Q: A lone tryptophan sits in a loop at the site of interest on this target, a bacterial DUF2971 domain-containing protein. What does a binder need to suit the surface around it?

The target sequence is: MTLYKFRSLQNKKDYGRIIDIIENGFYCNDFLGFNDMNEGVYINNRDNTNITFLEKQKYKICSFSGVKALNSELMWGHYANTGRGVAIEINVEDSSNIKEINYDTNDNLNTMEEILTNKSKEWDYEDEYRYLSTNDLANNKVKIGKITKVYFGTPYEQLRNYKEIRKNHNALKQYHKFRDILKETCNTKGISYEDFKFNV

The starting design, a 79-residue minibinder, is: MESREPTPEDYEELYRLMMIYVRKLERMMAGEDEELAEKARRYRRMLERAPKSEYADIYLMMAELNREFGRRRRRRMKQ

The predicted pose of the binder on its target:
Amino acid sequence: MTLYKFRSLQNKKDYGRIIDIIENGFYCNDFLGFNDMNEGVYINNRDNTNITFLEKQKYKICSFSGVKALNSELMWGHYANTGRGVAIEINVEDSSNIKEINYDTNDNLNTMEEILTNKSKEWDYEDEYRYLSTNDLANNKVKIGKITKVYFGTPYEQLRNYKEIRKNHNALKQYHKFRDILKETCNTKGISYEDFKFNV
Amino acid sequence: MESREPTPEDYEELYRLMMIYVRKLERMMAGEDEELAEKARRYRRMLERAPKSEYADIYLMMAELNREFGRRRRRRMKQ
Repeated sequence: MTLYKFRSLQNKKDYGRIIDIIENGFYCNDFLGFNDMNEGVYINNRDNTNITFLEKQKYKICSFSGVKALNSELMWGHYANTGRGVAIEINVEDSSNIKEINYDTNDNLNTMEEILTNKSKEWDYEDEYRYLSTNDLANNKVKIGKITKVYFGTPYEQLRNYKEIRKNHNALKQYHKFRDILKETCNTKGISYEDFKFNV
Repeated sequence: MESREPTPEDYEELYRLMMIYVRKLERMMAGEDEELAEKARRYRRMLERAPKSEYADIYLMMAELNREFGRRRRRRMKQ
């Protein structure tokens, strides 16, 4: 099973976070740290709402994407700084706590796992998978497999005036600086990389 | 999911966690959608004064606010 994690690469802080992922694994949030805009309550029983919220806090959660997400401009826009970022490829070795998101709008969710793995169909372009566990994690990090490749975003490169954009776009210049640094790190660590091009 | 009645300690933890949640919503919305950011501030003030019997309703309002923010943001990215 191959999964992907989208990350921004705009500055030194973003680069450091990607290096930390490569060396130490993926950070898992509790429910409140988990920045899912559609992480909501699909419970029809008002009396259980308080307890459901408390139970959600016991989980450590990290979000990943399947292969369909690589060709989504929305994914690169939302999670990879509008293309000034990366998609990190993971070959999963331990899938025991990884769950595929269900995009069926069924309101009869009875277990915490069902609640935490259900999302509105309008978000199905994310092709989302979640690590879910109540276990303590060392430094809130999880390793699910081997990082095998880094895809680099290529914002504006399809435009005819790209050379002029590149000369006058400070954020793009800064991205290219850290992209080159990360490519050298990938070379040193034996991680493949390529510039991503959308399928047309 | 099995139902149980919240303890007084549960209500203290609910308040603490809901305050963290609504402040995170406010920070996330500020500068991007000021209408929703103002709603988040209103819900935070509502929670500060609310009896425990209202916590579930206020949480559901906060959750709906988060869903609306997600839908508005997705529409903007598609345009």

A: Comparing a series of candidates, each against the current lead, gives some answers. All structures and effects on binding described here are computed predictions, not laboratory measurements. The starting design is the first lead, and it cannot be placed on the target with confidence.

Q: What does p.Arg67Thr do, in the binder's third helix?

A: It ranks worse. A long, positive side chain gives way to a short, branched one less suited to helices. Neither version has a reliable pose, so contacts cannot explain the result.

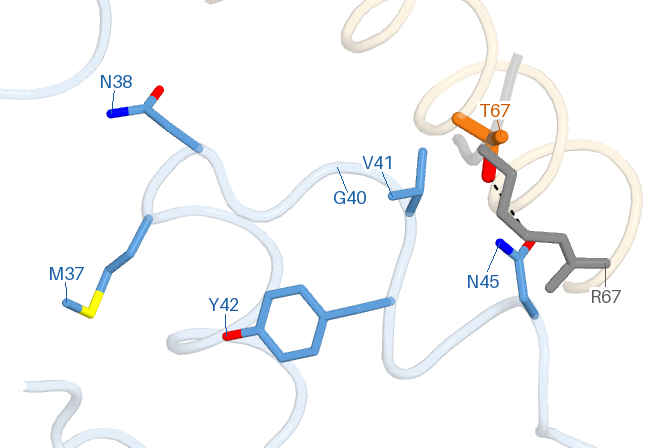
The binder's p.Arg67Thr, old side chain gray and new one orange, with target residues including Met37, Gly40 and Val41 in blue. Here and below, any dashes link polar atoms that lie close in one sampled model; the text counts only contacts that most of the models share.

Q: And p.Leu14His in the first helix, with p.Arg74Lys in the third?

A: Computed binding goes down. One change makes a hydrophobic position more polar, while the other keeps a positive charge. Placement remains uncertain, and neither can be blamed individually.

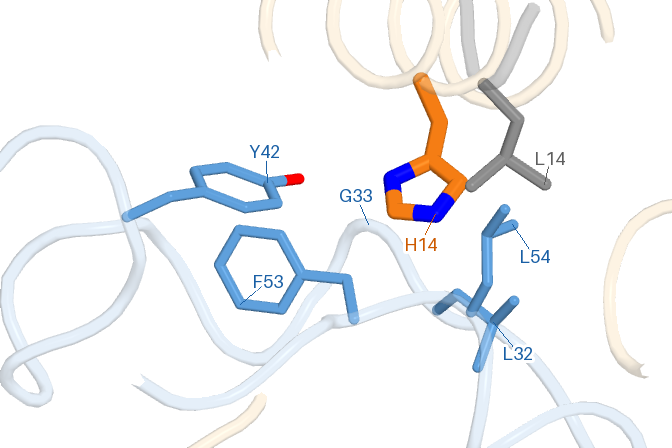
An overlay of p.Leu14His near target Leu32, Phe53 and Leu54.

Q: How does p.Lys24Gln fare, in the first helix?

A: It is predicted to bind worse. Glutamine can still form hydrogen bonds but lacks lysine's charge. Without a dependable pose, there is no specific lost interaction to point to.

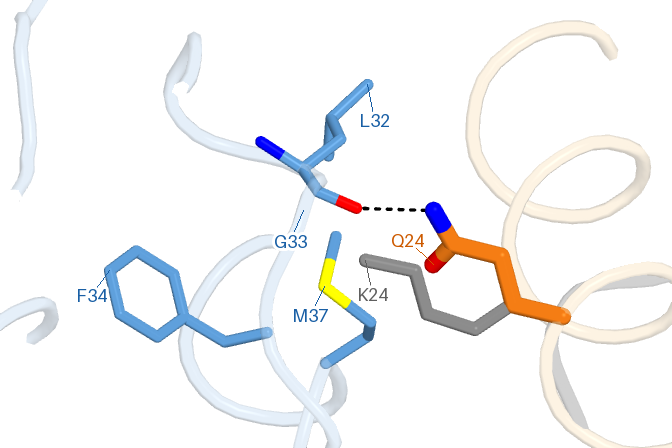
An overlay of p.Lys24Gln near target Leu32, Phe34 and Met37.

Q: What if p.Lys24Gln comes with p.Met18Leu, on the same helix?

A: Predicted affinity falls below that of the starting design, which remains the current lead. Branched leucine in place of flexible methionine does not rescue the glutamine variant, and the binder's position is still unresolved.

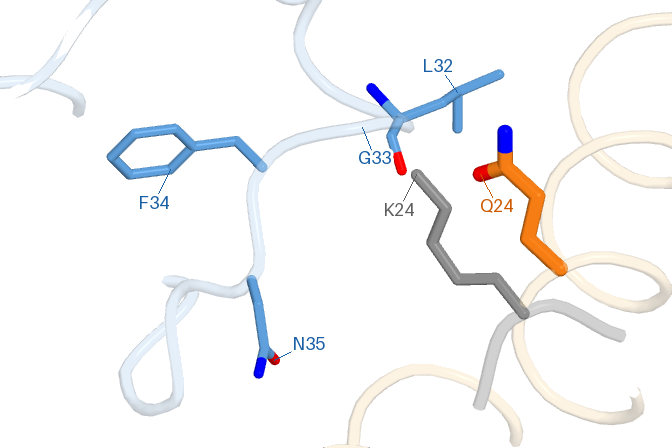
The p.Lys24Gln change beside target Leu32, Phe34 and Asn35.

Q: How does p.Asp10Ile in the first helix, with p.Arg73Ser in the third, compare?

A: It ranks worse than the starting design and is not carried forward. Both changes remove a charge, but with no trustworthy pose before or after, the cause is unclear.

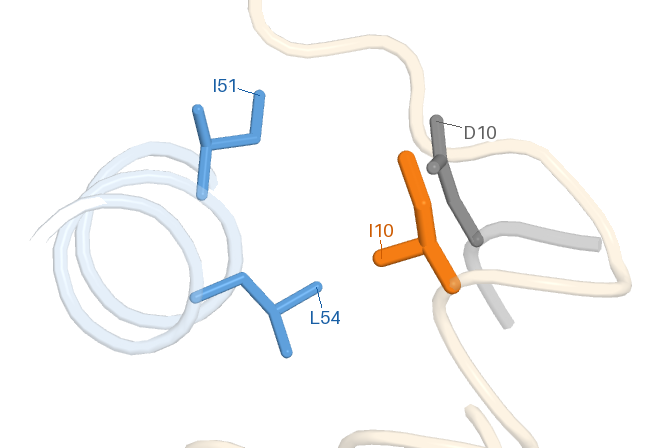
The p.Asp10Ile change beside target Ile51 and Leu54.

Q: What about p.Met18Tyr?

A: It ranks far better, and the binder now has a confident placement. Its Tyr18 hydrogen-bonds to target Asn50 and rests against target Phe53. Tyrosine plausibly suits this patch because it offers both a ring for an aromatic neighbour and a hydroxyl for an amide, and methionine has neither. This candidate becomes the current lead.

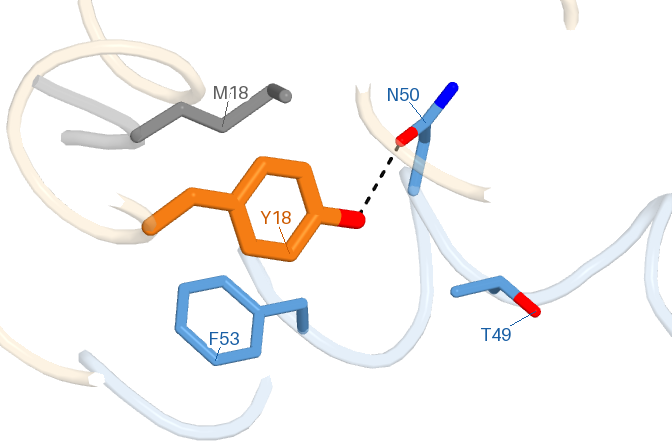
The p.Met18Tyr change beside target Thr49, Asn50 and Phe53.

Q: What follows from p.Tyr11Ala with p.Lys24Glu, both in the first helix?

A: Computed binding drops sharply, and the pose becomes uncertain. In the current lead, binder Tyr11 only grazes target Asn50, while binder Lys24 hydrogen-bonds to the backbone of target Leu32. Glutamate cannot donate that bond, which may matter, but the loss of the tyrosine ring could contribute too.

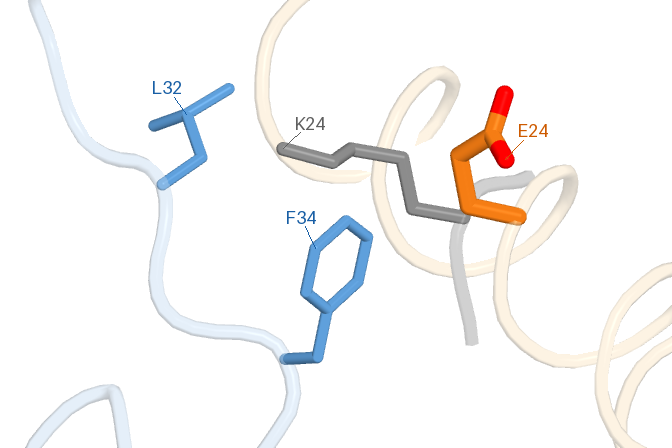
An overlay of p.Lys24Glu near target Leu32 and Phe34.

Q: And p.Met28Trp, further along that helix?

A: It is predicted to destabilize the complex. Binder Met28 has no consistent target partner, whereas the tryptophan reaches target Met37. Binder Arg74 also gains a salt bridge to target Glu122, while binder Arg71 loses its packing there. These exchanges do not clearly explain the decline, but they show that an added contact need not help.

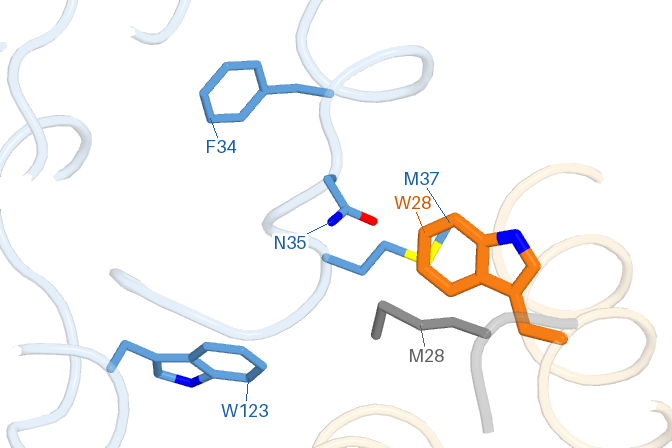
The p.Met28Trp change beside target Phe34, Met37 and Trp123.

Q: What happens with p.Phe69Ser, in the third helix?

A: Predicted affinity falls steeply. Binder Phe69 only brushes Trp123, the target's loop tryptophan, yet with serine no reliable pose remains. So light a contact hardly accounts for the effect; the ring may also support the binder's own fold.

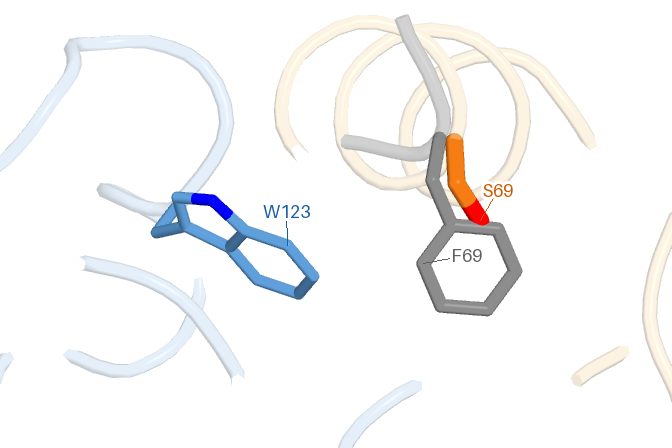
An overlay of p.Phe69Ser near target Trp123.

Q: How about p.Met77Leu, near the end of that helix?

A: It ranks about the same. Binder Met77 lies against target Leu74, and leucine keeps that contact while adding target His78. Elsewhere, binder Tyr21 loses target Met37. Either hydrophobic side chain seems acceptable here, and the current lead keeps methionine.

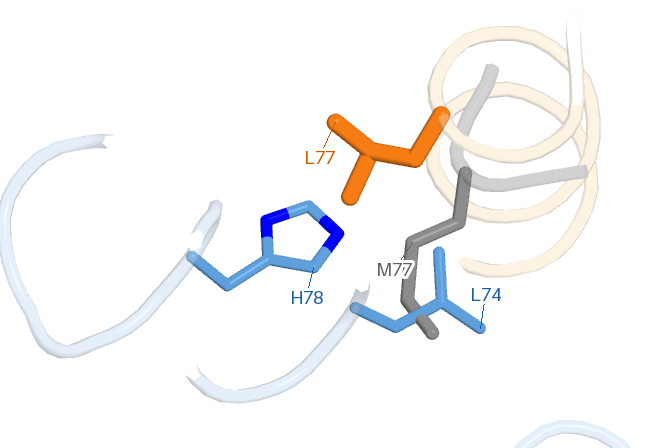
An overlay of p.Met77Leu near target Leu74 and His78.

Q: What does p.Pro51Arg do, in a binder loop?

A: This candidate is predicted to bind far worse. The proline makes no lasting contact with the target, so the interface does not explain why the pose turns uncertain. Its rigid backbone may help set the turn between helices.

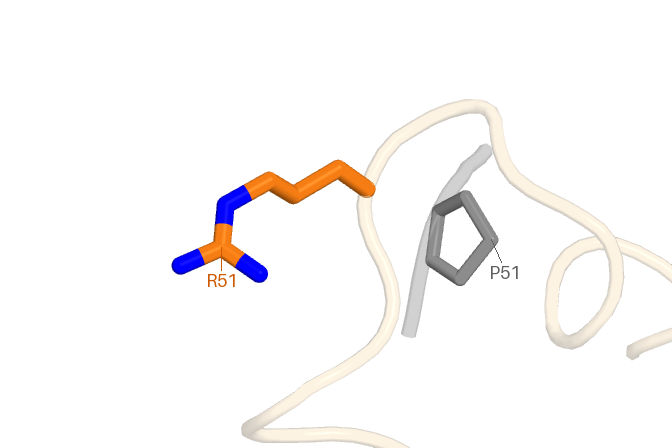
An overlay of p.Pro51Arg, with no target residue close enough to draw.

Q: And p.Met1Val at the binder's amino terminus, together with p.Arg74Leu?

A: Computed binding goes up greatly, making this the current lead. Binder Met1 packs against target Glu55 and shares a backbone hydrogen bond with target Asn110. Val1 keeps that bond, adds one from its backbone to target Asn48, and packs against target Met112 instead. At binder position 74, arginine's contact with target Glu122 gives way to leucine's with target Leu74 and Tyr125.

Elsewhere, binder Tyr59 gains packing with target Glu39, binder Asn66 bonds to the backbone of target Asp36, and binder Lys78 meets target Leu74. Binder Leu14, Tyr21 and Asp57 lose packing with target Phe53, Met37 and Arg46, respectively. A better hydrophobic fit at either changed position could explain the gain, but their contributions cannot be separated.

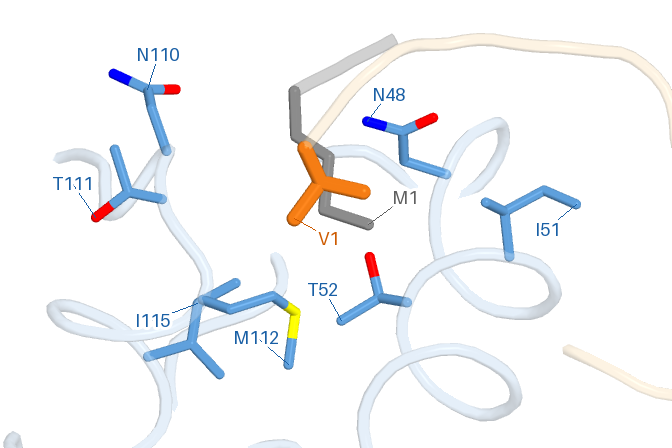
The p.Met1Val change beside target Asn48, Asn110 and Met112.

Q: From there, what do p.Ala63Asn and p.Leu74Tyr do, both in the third helix?

A: The pair ranks worse. Binder position 63 shifts its contact from target Glu39 to Gly40, and the new tyrosine adds target Trp123 to leucine's partners. Binder Asn66 gains target Met37, while binder Tyr59 loses its packing with target Glu39. Either larger side chain might nudge the helix out of its fit.

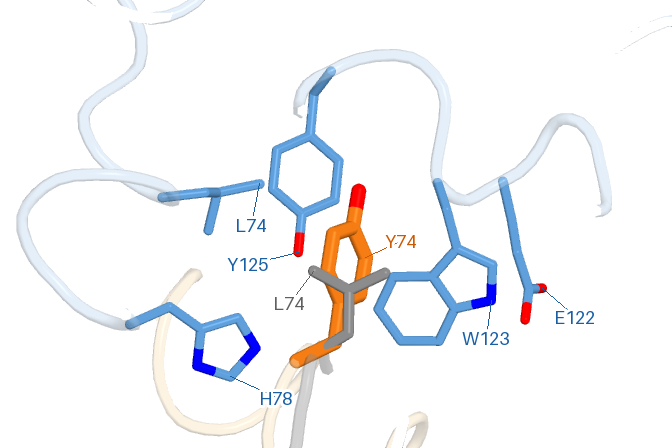
The binder's p.Leu74Tyr beside target Leu74, Trp123 and Tyr125.

Q: What about p.Ser3Asp, in the binder's opening loop?

A: Predicted affinity is essentially unchanged. Serine's hydrogen bond to target Asn48 dwindles to a glancing contact. Binder Glu2 comes near the similarly charged target Glu55, and binder Leu60 gains packing with target Ile43. These effects may offset one another or simply be small. Serine stays.

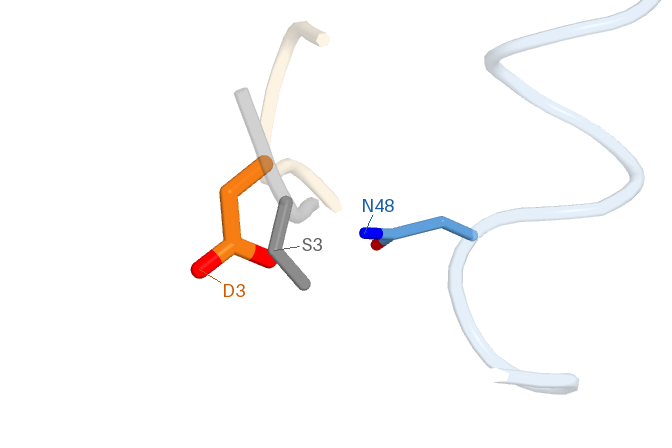
The p.Ser3Asp change beside target Asn48.

Q: How does p.Arg73Asp fare?

A: It is predicted to destabilize the complex severely. Binder Arg73 lies against target His78, and with aspartate the binder cannot be placed reliably. Aspartate is shorter, oppositely charged and less favourable in a helix, and any of these could be responsible.

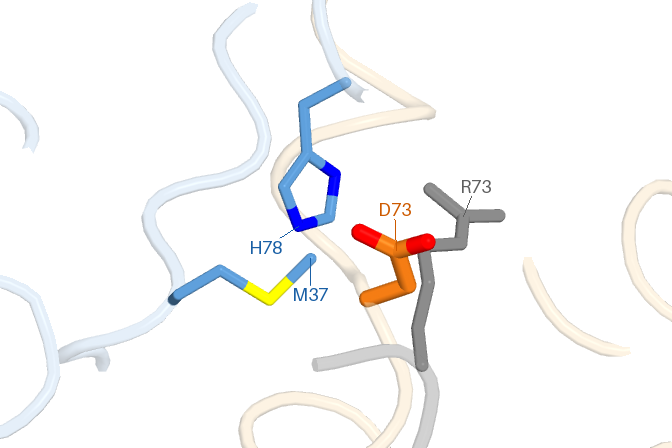
An overlay of p.Arg73Asp near target Met37 and His78.

Q: And p.Tyr18Leu, back in the first helix?

A: Computed binding goes down. Leucine still touches target Phe53 but cannot make tyrosine's hydrogen bond to target Asn50. Binder Leu14 regains target Phe53, while binder Arg71 and Arg73 lose target Glu122 and His78, respectively. Hydrophobic contact alone appears to be a poor substitute, consistent with methionine's weaker showing here.

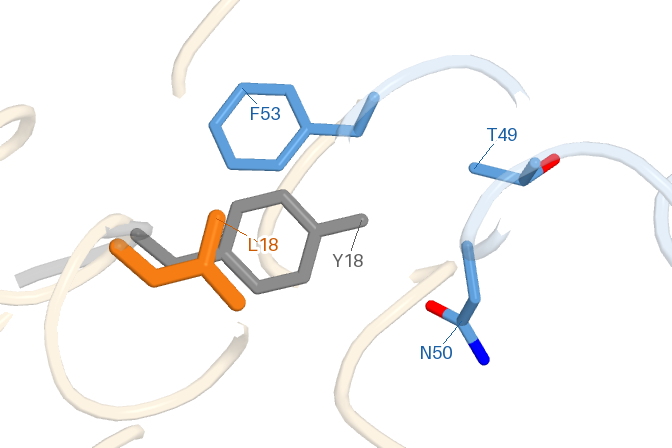
The p.Tyr18Leu change beside target Thr49, Asn50 and Phe53.

Q: What of p.Tyr18Ala combined with p.Arg67Lys?

A: That candidate ranks far worse and has no dependable pose. Alanine removes the ring and hydroxyl that engage target Phe53 and Asn50. In the current lead, binder Arg67 hydrogen-bonds to the backbone of target Glu39 and rests on target Val41, a geometry lysine may not reproduce despite its charge. Either loss could contribute.

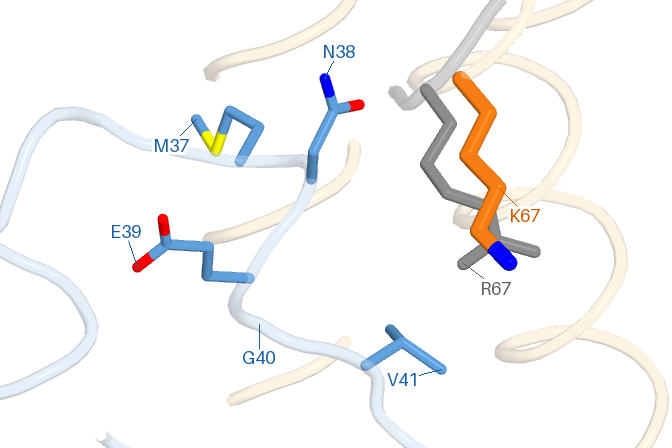
The p.Arg67Lys change beside target Glu39, Gly40 and Val41.

Q: What does the binder change p.Leu74Phe do?

A: It is predicted to bind worse. Phenylalanine keeps target Leu74 and Tyr125 and adds target Trp123, while binder Arg73 gains target Met37. However, binder Tyr59 and Ala63 lose their packing with target Glu39, and binder Arg67 loses its bond to that residue's backbone. As the tyrosine candidate also suggests, a ring here may reach the tryptophan at the expense of the fit further along the helix.

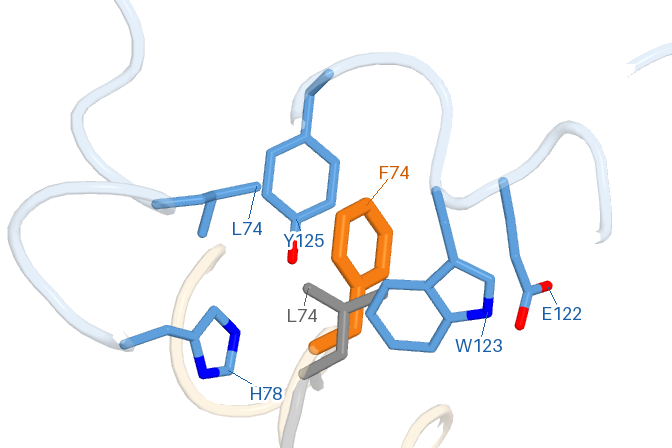
The binder's p.Leu74Phe beside target Leu74, Trp123 and Tyr125.

Q: Which candidate ranks best overall?

A: The one carrying p.Met1Val, p.Met18Tyr and p.Arg74Leu. It ranks far better than the starting design, and its interface is predicted with confidence.

Its sequence is: VESREPTPEDYEELYRLYMIYVRKLERMMAGEDEELAEKARRYRRMLERAPKSEYADIYLMMAELNREFGRRRLRRMKQ

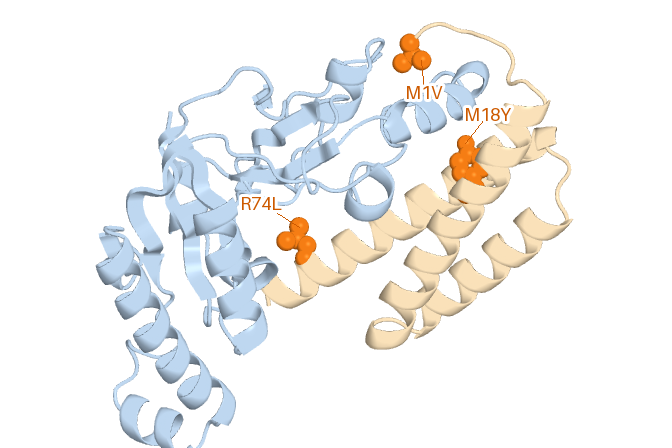
The whole complex, with the target pale blue, the binder pale orange and side chains that differ from the start as orange spheres.

Q: So what does this target want from a binder?

A: On the first helix, the predictions favor tyrosine at binder position 18, serving both target Asn50 and Phe53. Around it, binder Leu14, Leu17, Ile20 and Tyr21 cover a hydrophobic surface that includes target Leu32, Phe53 and Leu54, and binder Lys24 donates a hydrogen bond to the target backbone.

On the third helix, the favored arrangement gathers binder Tyr59, Ala63 and Arg67 around target Glu39, pairs binder Asp57 with target Arg46, and lays binder Arg73 against target His78. Leucine at binder position 74 and valine at position 1 are favored as a pair, while positions 3 and 77 allow some variation.

The predictions argue against an aromatic ring at binder position 74, tryptophan at 28 and aspartate at 73. They also favor keeping binder Pro51 and Phe69, which appear to matter despite having little or no contact with the target.